Student: The target is a bacterial PadR-family transcriptional regulator: MKKEPAGKADVLQGTLILLVLRTLNALGPLHGYGIARRIEQISEELLQLNQGTLYPALLRMEQEGWIASEWGASEKNRKAKFYSITASGRRQLARETEDWRRMASTIDRFLGAIPDNLAKDVS

The starting nanobody, numbered sequentially like the target, is: QVQLVESGGGLVRTGGSLRLSCAASGSSSRVLAIKWYRQAPGLQREWIATIYVGDGIFYASSVEGRFTGSRENEETVYLYLNNLEPEDTAVYYCEVIVSDFLVSYWGQGTQVTVSS

Predicted complex (target, then binder):
Amino acid sequence: MKKEPAGKADVLQGTLILLVLRTLNALGPLHGYGIARRIEQISEELLQLNQGTLYPALLRMEQEGWIASEWGASEKNRKAKFYSITASGRRQLARETEDWRRMASTIDRFLGAIPDNLAKDVS
Amino acid sequence: QVQLVESGGGLVRTGGSLRLSCAASGSSSRVLAIKWYRQAPGLQREWIATIYVGDGIFYASSVEGRFTGSRENEETVYLYLNNLEPEDTAVYYCEVIVSDFLVSYWGQGTQVTVSS
Repeated sequence: MKKEPAGKADVLQGTLILLVLRTLNALGPLHGYGIARRIEQISEELLQLNQGTLYPALLRMEQEGWIASEWGASEKNRKAKFYSITASGRRQLARETEDWRRMASTIDRFLGAIPDNLAKDVS
Repeated sequence: QVQLVESGGGLVRTGGSLRLSCAASGSSSRVLAIKWYRQAPGLQREWIATIYVGDGIFYASSVEGRFTGSRENEETVYLYLNNLEPEDTAVYYCEVIVSDFLVSYWGQGTQVTVSS
């Protein structure tokens, strides 16, 4: 069985909202391609963002009121739809961050624990 | 650890132009973006432009066509303010965002005053 080389992974289901909101909070406003590019740069190219997944998520996030869009222009007068995080979006970012931290901590207990048959019980 | 210095502000008449600069130093982390904001007294800080390293320069609709950004290098950017109006009077700030945890650094600001 051939192993894949170390490299890129797809964005985990359920983390896309967190990553988009965090990126827009720090680096926005951004157009959709720019959001994907920044996520890839921040992850040092370890994550790939599927365009077919991103745009439906942006639509949904806009419908929820977490992001807002307006038309803007680049330095060469190319128009693009730019997304910005809203006040509601910043509250959602805080919730997503807390949820992630709880999940990461939970997963660490499963992955970082010494197996029960090897560990001394200290409780 | 990053120091930012804005410069280039001053007093100018309506219709005039200024060049603002933002120079970052001391960063060992990769710079991802340099953003320009302005704040008039008693108002909320307003985003006006972002220069993305490895990408383009993007503007708020309020300044489109009048303000132009350029990048000398990853650590130094300019913002050209053209056709200035009294409502452009504000302190202009730059913010640098680096890759390390998306930490941001702010400069002290440079005053732009547009007279009639």

Tutor: All structures and changes in binding here are computed, not measured.

Student: The binder's Tyr59 rests against target Ser74 and Glu75, and its CDR3 Leu102 against target Arg22, Ala26 and Ile42. Is complex formation favoured or disfavoured by Y59S+L102E?

Tutor: Disfavoured, in the prediction, with no reliable pose. Serine offers less surface and glutamate brings charge to a partly nonpolar patch, so either could be responsible.

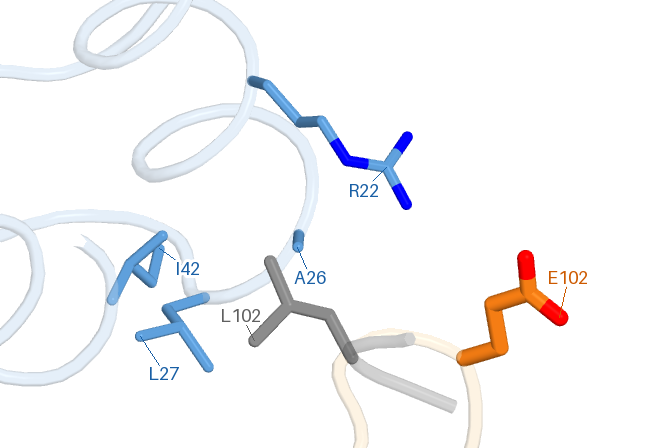
L102E by target Arg22, Ala26 and Ile42, with the old side chain gray, the new orange and target residues blue. Only one of the repeated predictions is pictured each time, with dashes for its possible hydrogen bonds; the text follows the consensus of the predictions, so the two can differ.

Student: Leu32, in CDR1, touches target Leu27. Does binding get worse or better with L32I?

Tutor: Worse, most likely, and the model cannot place the binder. Isoleucine is similarly hydrophobic but branches nearer the backbone, so shape may matter.

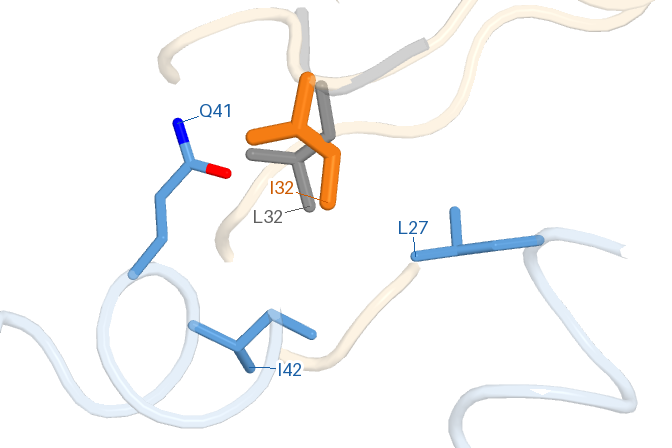
L32I near target Leu27, Gln41 and Ile42.

Student: CDR2's Tyr52 hydrogen-bonds to the target backbone at Leu27 and Pro29 and contacts Leu30 and Arg38. CDR3's Ile97 meets target Leu27. Does Y52L+I97F compromise binding relative to the running best?

Tutor: Yes, it is predicted to, leaving the pose uncertain. Losing the ring at 52 or crowding position 97 might explain it.

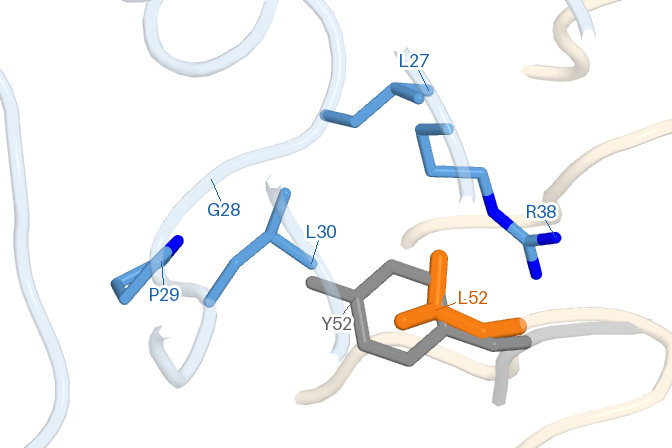
Y52L beside target Leu27, Pro29, Leu30 and Arg38.

Student: Phe58 in CDR2 lies against target His31, Ser74 and Phe82. Is complex formation favoured by F58L+L102P?

Tutor: It is predicted to be disfavoured, with no dependable arrangement. Leucine gives up aromatic packing, while proline may distort CDR3.

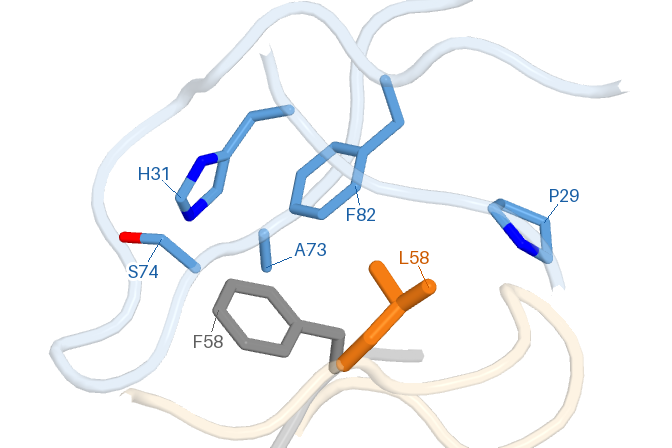
F58L near target His31, Ser74 and Phe82.

Student: The binder's Lys35 hydrogen-bonds to the backbone of target Ala26 and Gly28. Worse or better with K35R?

Tutor: Most likely neither. Arginine keeps only the Ala26 bond. Binder Leu32 and Val53 gain contacts while Trp47, Ile57 and Phe58 lose some, perhaps an even trade. The starting design remains the running best.

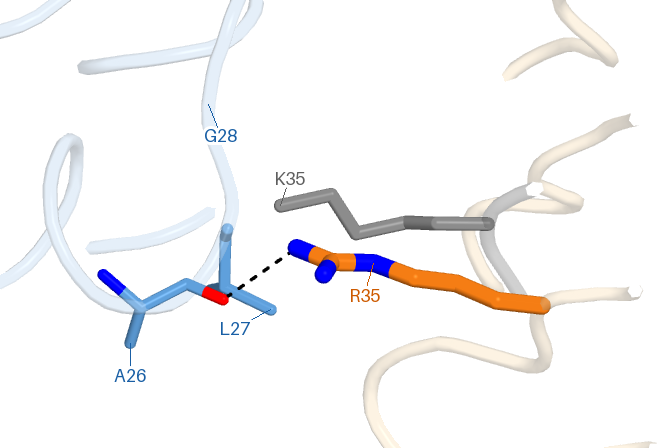
K35R beside target Ala26, Leu27 and Gly28.

Student: Asp55, in CDR2, forms a salt bridge with target Arg38. Does D55T compromise binding?

Tutor: Yes, according to the model, which settles on no clear pose. Neutral threonine presumably leaves that arginine without its countercharge.

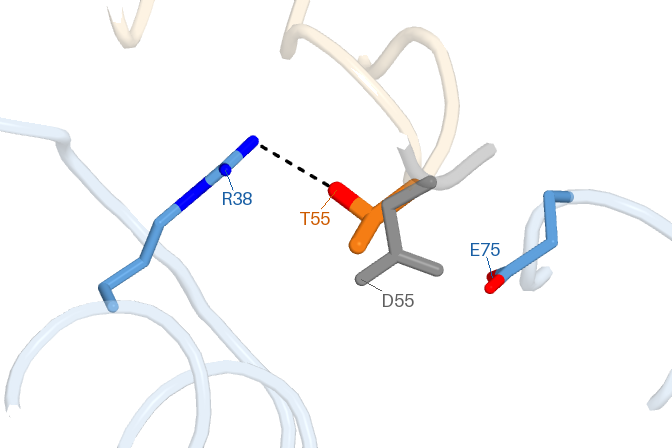
D55T near target Arg38 and Glu75.

Student: Tyr52 has those backbone bonds, while CDR3's Ser99 has no lasting target contact. Is complex formation favoured or disfavoured by Y52F+S99L?

Tutor: Favoured, by prediction, so both carry forward. Phe52 loses the hydrogen bonds but packs against target Leu27, Leu30 and Arg38. Leu99 and Leu32 reach target Ile42, and binder Arg30 pairs with target Glu44, though Phe58 loses His31 and Ser74. Extra nonpolar burial may explain the gain, but neither mutation is isolated.

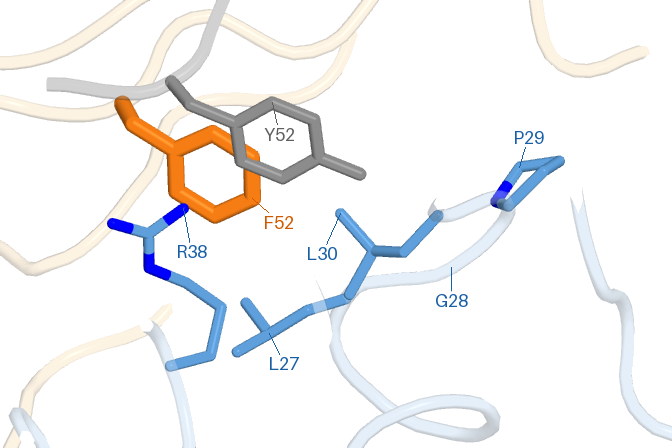
Y52F among target Leu27, Leu30 and Arg38.

Student: The binder's Thr50 grazes target Leu27, which Ile97 packs against. Does binding get worse or better with T50V+I97A?

Tutor: Much worse, most likely, with no trustworthy pose. Alanine could leave a gap beside Leu27, though removing threonine's hydroxyl may also contribute.

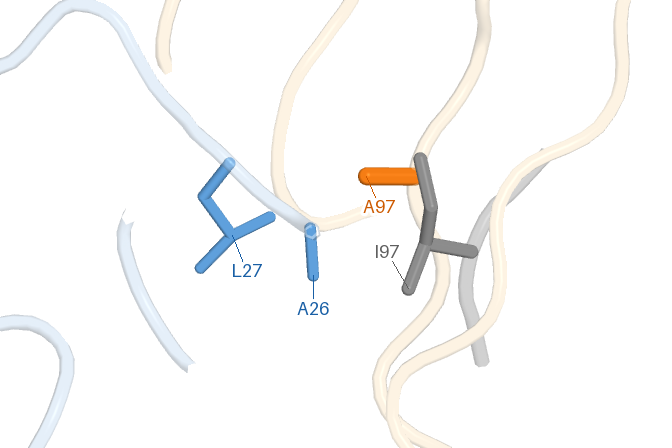
I97A near target Ala26 and Leu27.

Student: Phe52 covers target Leu27, Leu30 and Arg38. Leu102 packs against target Arg22, Ala26 and Ile42, with a backbone hydrogen bond to Arg22. Does F52Y+L102F compromise binding?

Tutor: Yes, severely in the prediction, and the placement is unresolved. Tyrosine was accommodated originally, so I suspect the bulk at 102, but the pair cannot prove it.

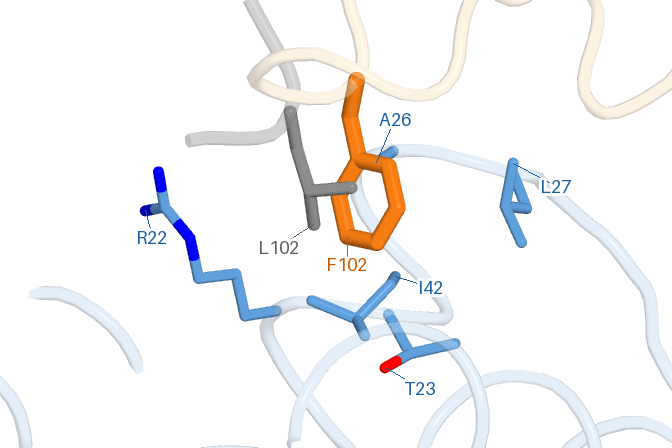
L102F by target Arg22, Ala26 and Ile42.

Student: Leu32 now touches target Leu27, Gln41 and Ile42. Is complex formation favoured by L32N?

Tutor: It is predicted to be strongly disfavoured, with no convincing pose. A polar amide probably suits these mostly nonpolar neighbours poorly. Given L32I, both leucine's shape and its hydrophobicity seem to count.

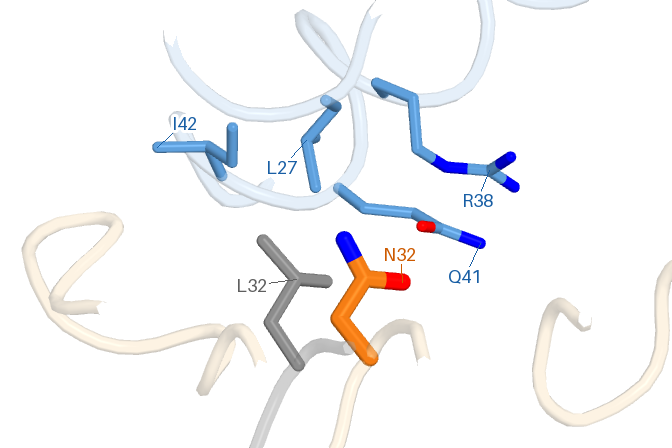
L32N near target Leu27, Gln41 and Ile42.

Student: Gly56, in CDR2, only brushes target Glu75. Worse or better with G56E?

Tutor: Better, most likely, and it joins the running best. Glu56 hydrogen-bonds to target His31, and binder Phe58 regains contact with that histidine. The added side chain plausibly anchors the loop there.

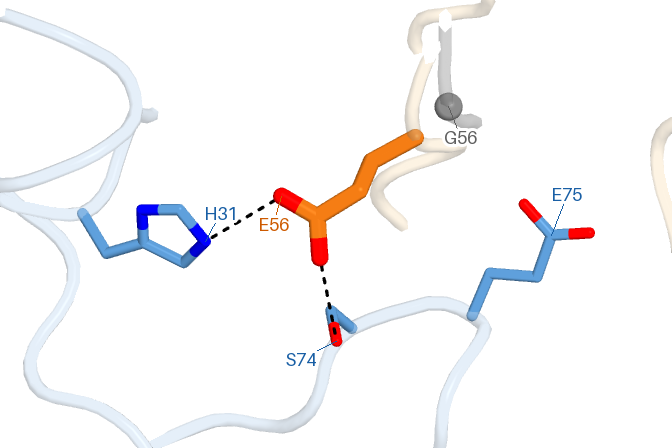
G56E near target His31, Ser74 and Glu75.

Student: The binder's Ala33 hardly meets target Leu27, and Lys35 bonds to the backbone of target Ala26 and Gly28. Does A33W+K35M compromise binding?

Tutor: Yes, a large loss is predicted, and the pose is undetermined. Methionine cannot donate lysine's hydrogen bonds, and tryptophan may not fit.

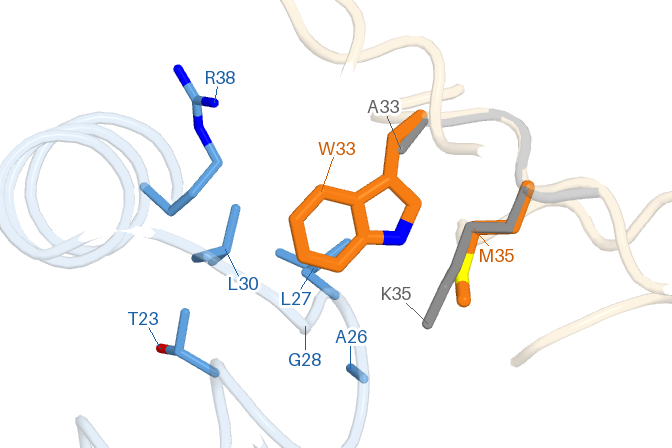
A33W+K35M laid onto the earlier pose, near target Ala26, Leu27 and Gly28.

Student: Phe52 sits against target Leu27, Leu30 and Arg38, and Leu99 against target Ile42. Is complex formation favoured or disfavoured by F52I+L99N?

Tutor: Heavily disfavoured, the model says, without a credible pose. Both mutations reduce nonpolar surface, which may loosen either patch.

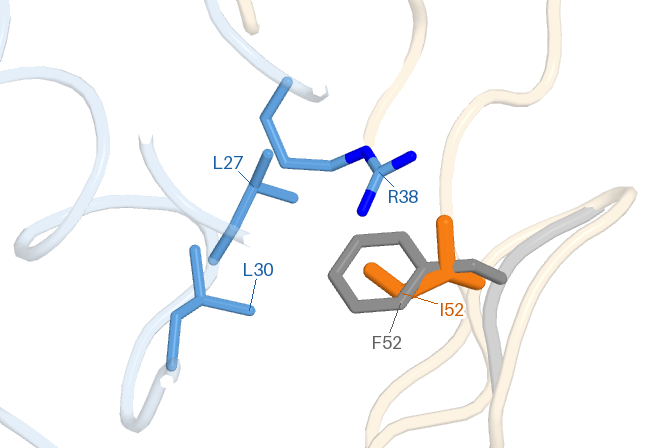
F52I beside target Leu27, Leu30 and Arg38.

Student: Tyr59 now lacks a stable target contact, and CDR3's Phe101 makes a backbone hydrogen bond to target Arg22. Does binding get worse or better with Y59F+F101T?

Tutor: Worse, most likely. Phe59 touches target Glu75, but Thr101 scarcely reaches Arg22, and binder Lys35 loses its bond to target Ala26. The ring at 101 may help position CDR3, though that is not tested alone.

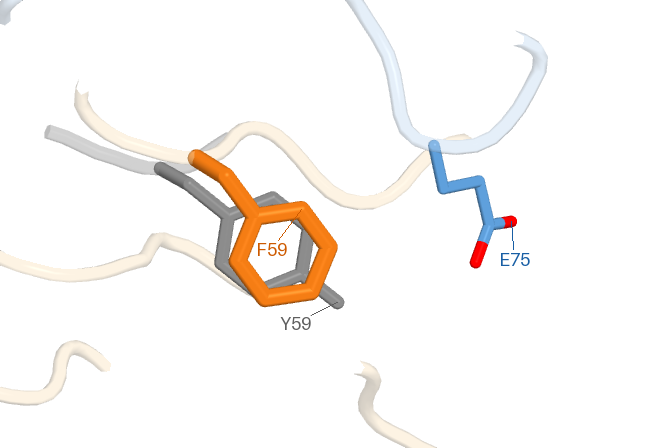
Y59F beside target Glu75.

Student: Ala33 skims target Leu27, next to Phe52's patch. Does A33G+F52L compromise binding?

Tutor: Yes, greatly by prediction, with no definite placement. Glycine may loosen CDR1. Still, every variant lacking a ring at 52 has fared badly, albeit always alongside another mutation.

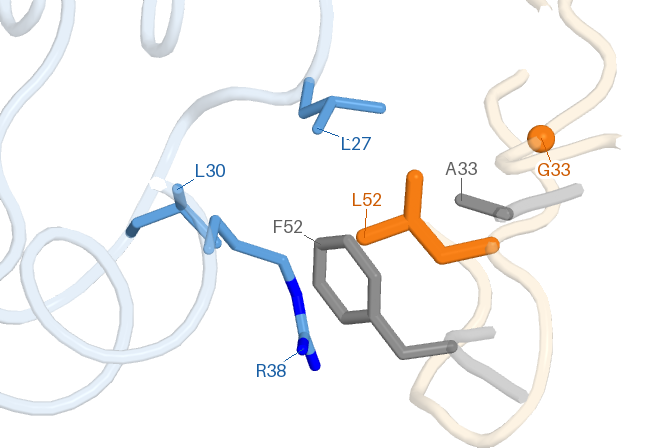
A33G+F52L near target Leu27, Leu30 and Arg38.

Student: Leu102 still contacts target Arg22, Ala26 and Ile42. Is complex formation favoured by L102E alone?

Tutor: It is predicted to be strongly disfavoured, and no firm pose emerges. Despite the nearby arginine, this site apparently needs nonpolar packing more than an opposite charge.

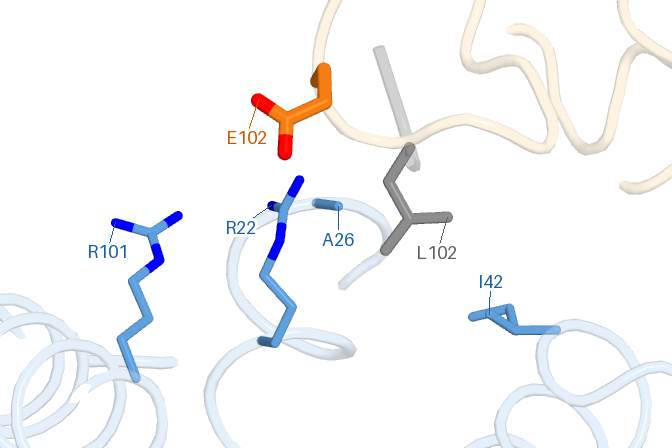
L102E laid onto the earlier pose, near target Arg22, Ala26 and Ile42.

Student: CDR2's Gly54 has no persistent target contact, and Phe58 lies against target Leu30, His31 and Phe82. Worse or better with G54D+F58Y?

Tutor: Better, most likely, so both are kept. Tyr58 preserves the packing and adds a hydrogen bond to His31. Asp54 and Glu56 form salt bridges with target Arg38, while binder Asp55 loses its own. Either the charge pairing or the new bond could explain the gain.

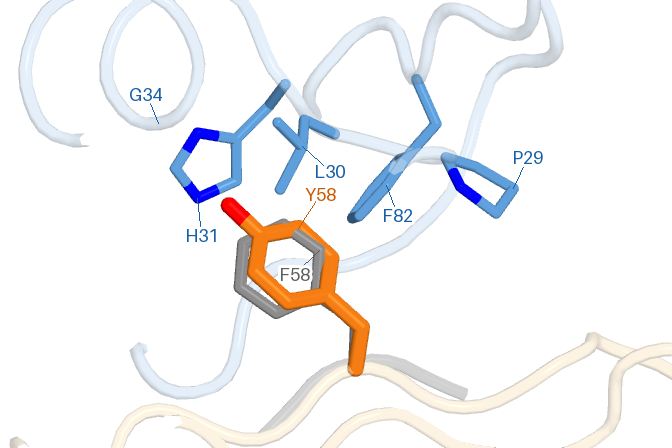
F58Y among target Leu30, His31 and Phe82.

Student: Which design is best overall?

Tutor: The one from that step, carrying Y52F+G54D+G56E+F58Y+S99L. Its predicted binding is far better than the start's, with moderate confidence in the interface. Its sequence is: QVQLVESGGGLVRTGGSLRLSCAASGSSSRVLAIKWYRQAPGLQREWIATIFVDDEIYYASSVEGRFTGSRENEETVYLYLNNLEPEDTAVYYCEVIVLDFLVSYWGQGTQVTVSS

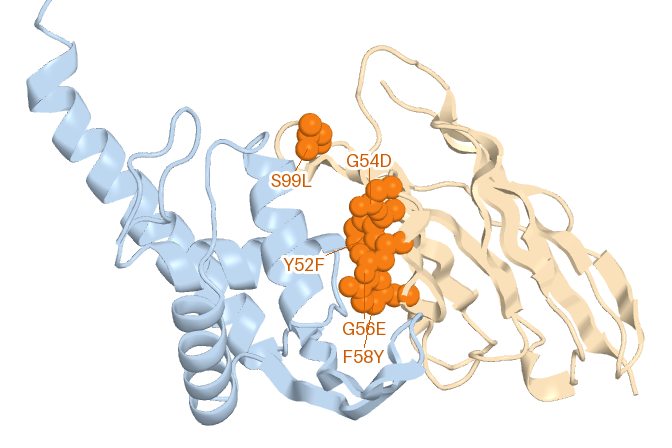
The final complex, with the target pale blue, the binder pale orange and the changed side chains as orange spheres.

Student: What does this target want from a binder?

Tutor: The predictions favour nonpolar cover for the target's helical Ala26, Leu27 and Ile42, supplied by binder Leu32, Ile97, Leu99 and Leu102. They favour aromatic rings at binder 52, over target Leu27 and Leu30, and at 58, beside target His31 and Phe82.

Around that core, they favour acidic CDR2 side chains facing target Arg38, hydrogen-bond partners for target His31, and a donor such as lysine or arginine at binder 35 for the target backbone. Binder Phe101 and Leu102 also hold target Arg22 through backbone bonds.

They argue against polar replacements for Leu32 or Leu102, even isoleucine at 32, and leaving Arg38 without an acidic partner. Losing either ring, resizing Ile97, or putting proline or phenylalanine at 102 also looks risky, though that evidence comes only from paired mutations.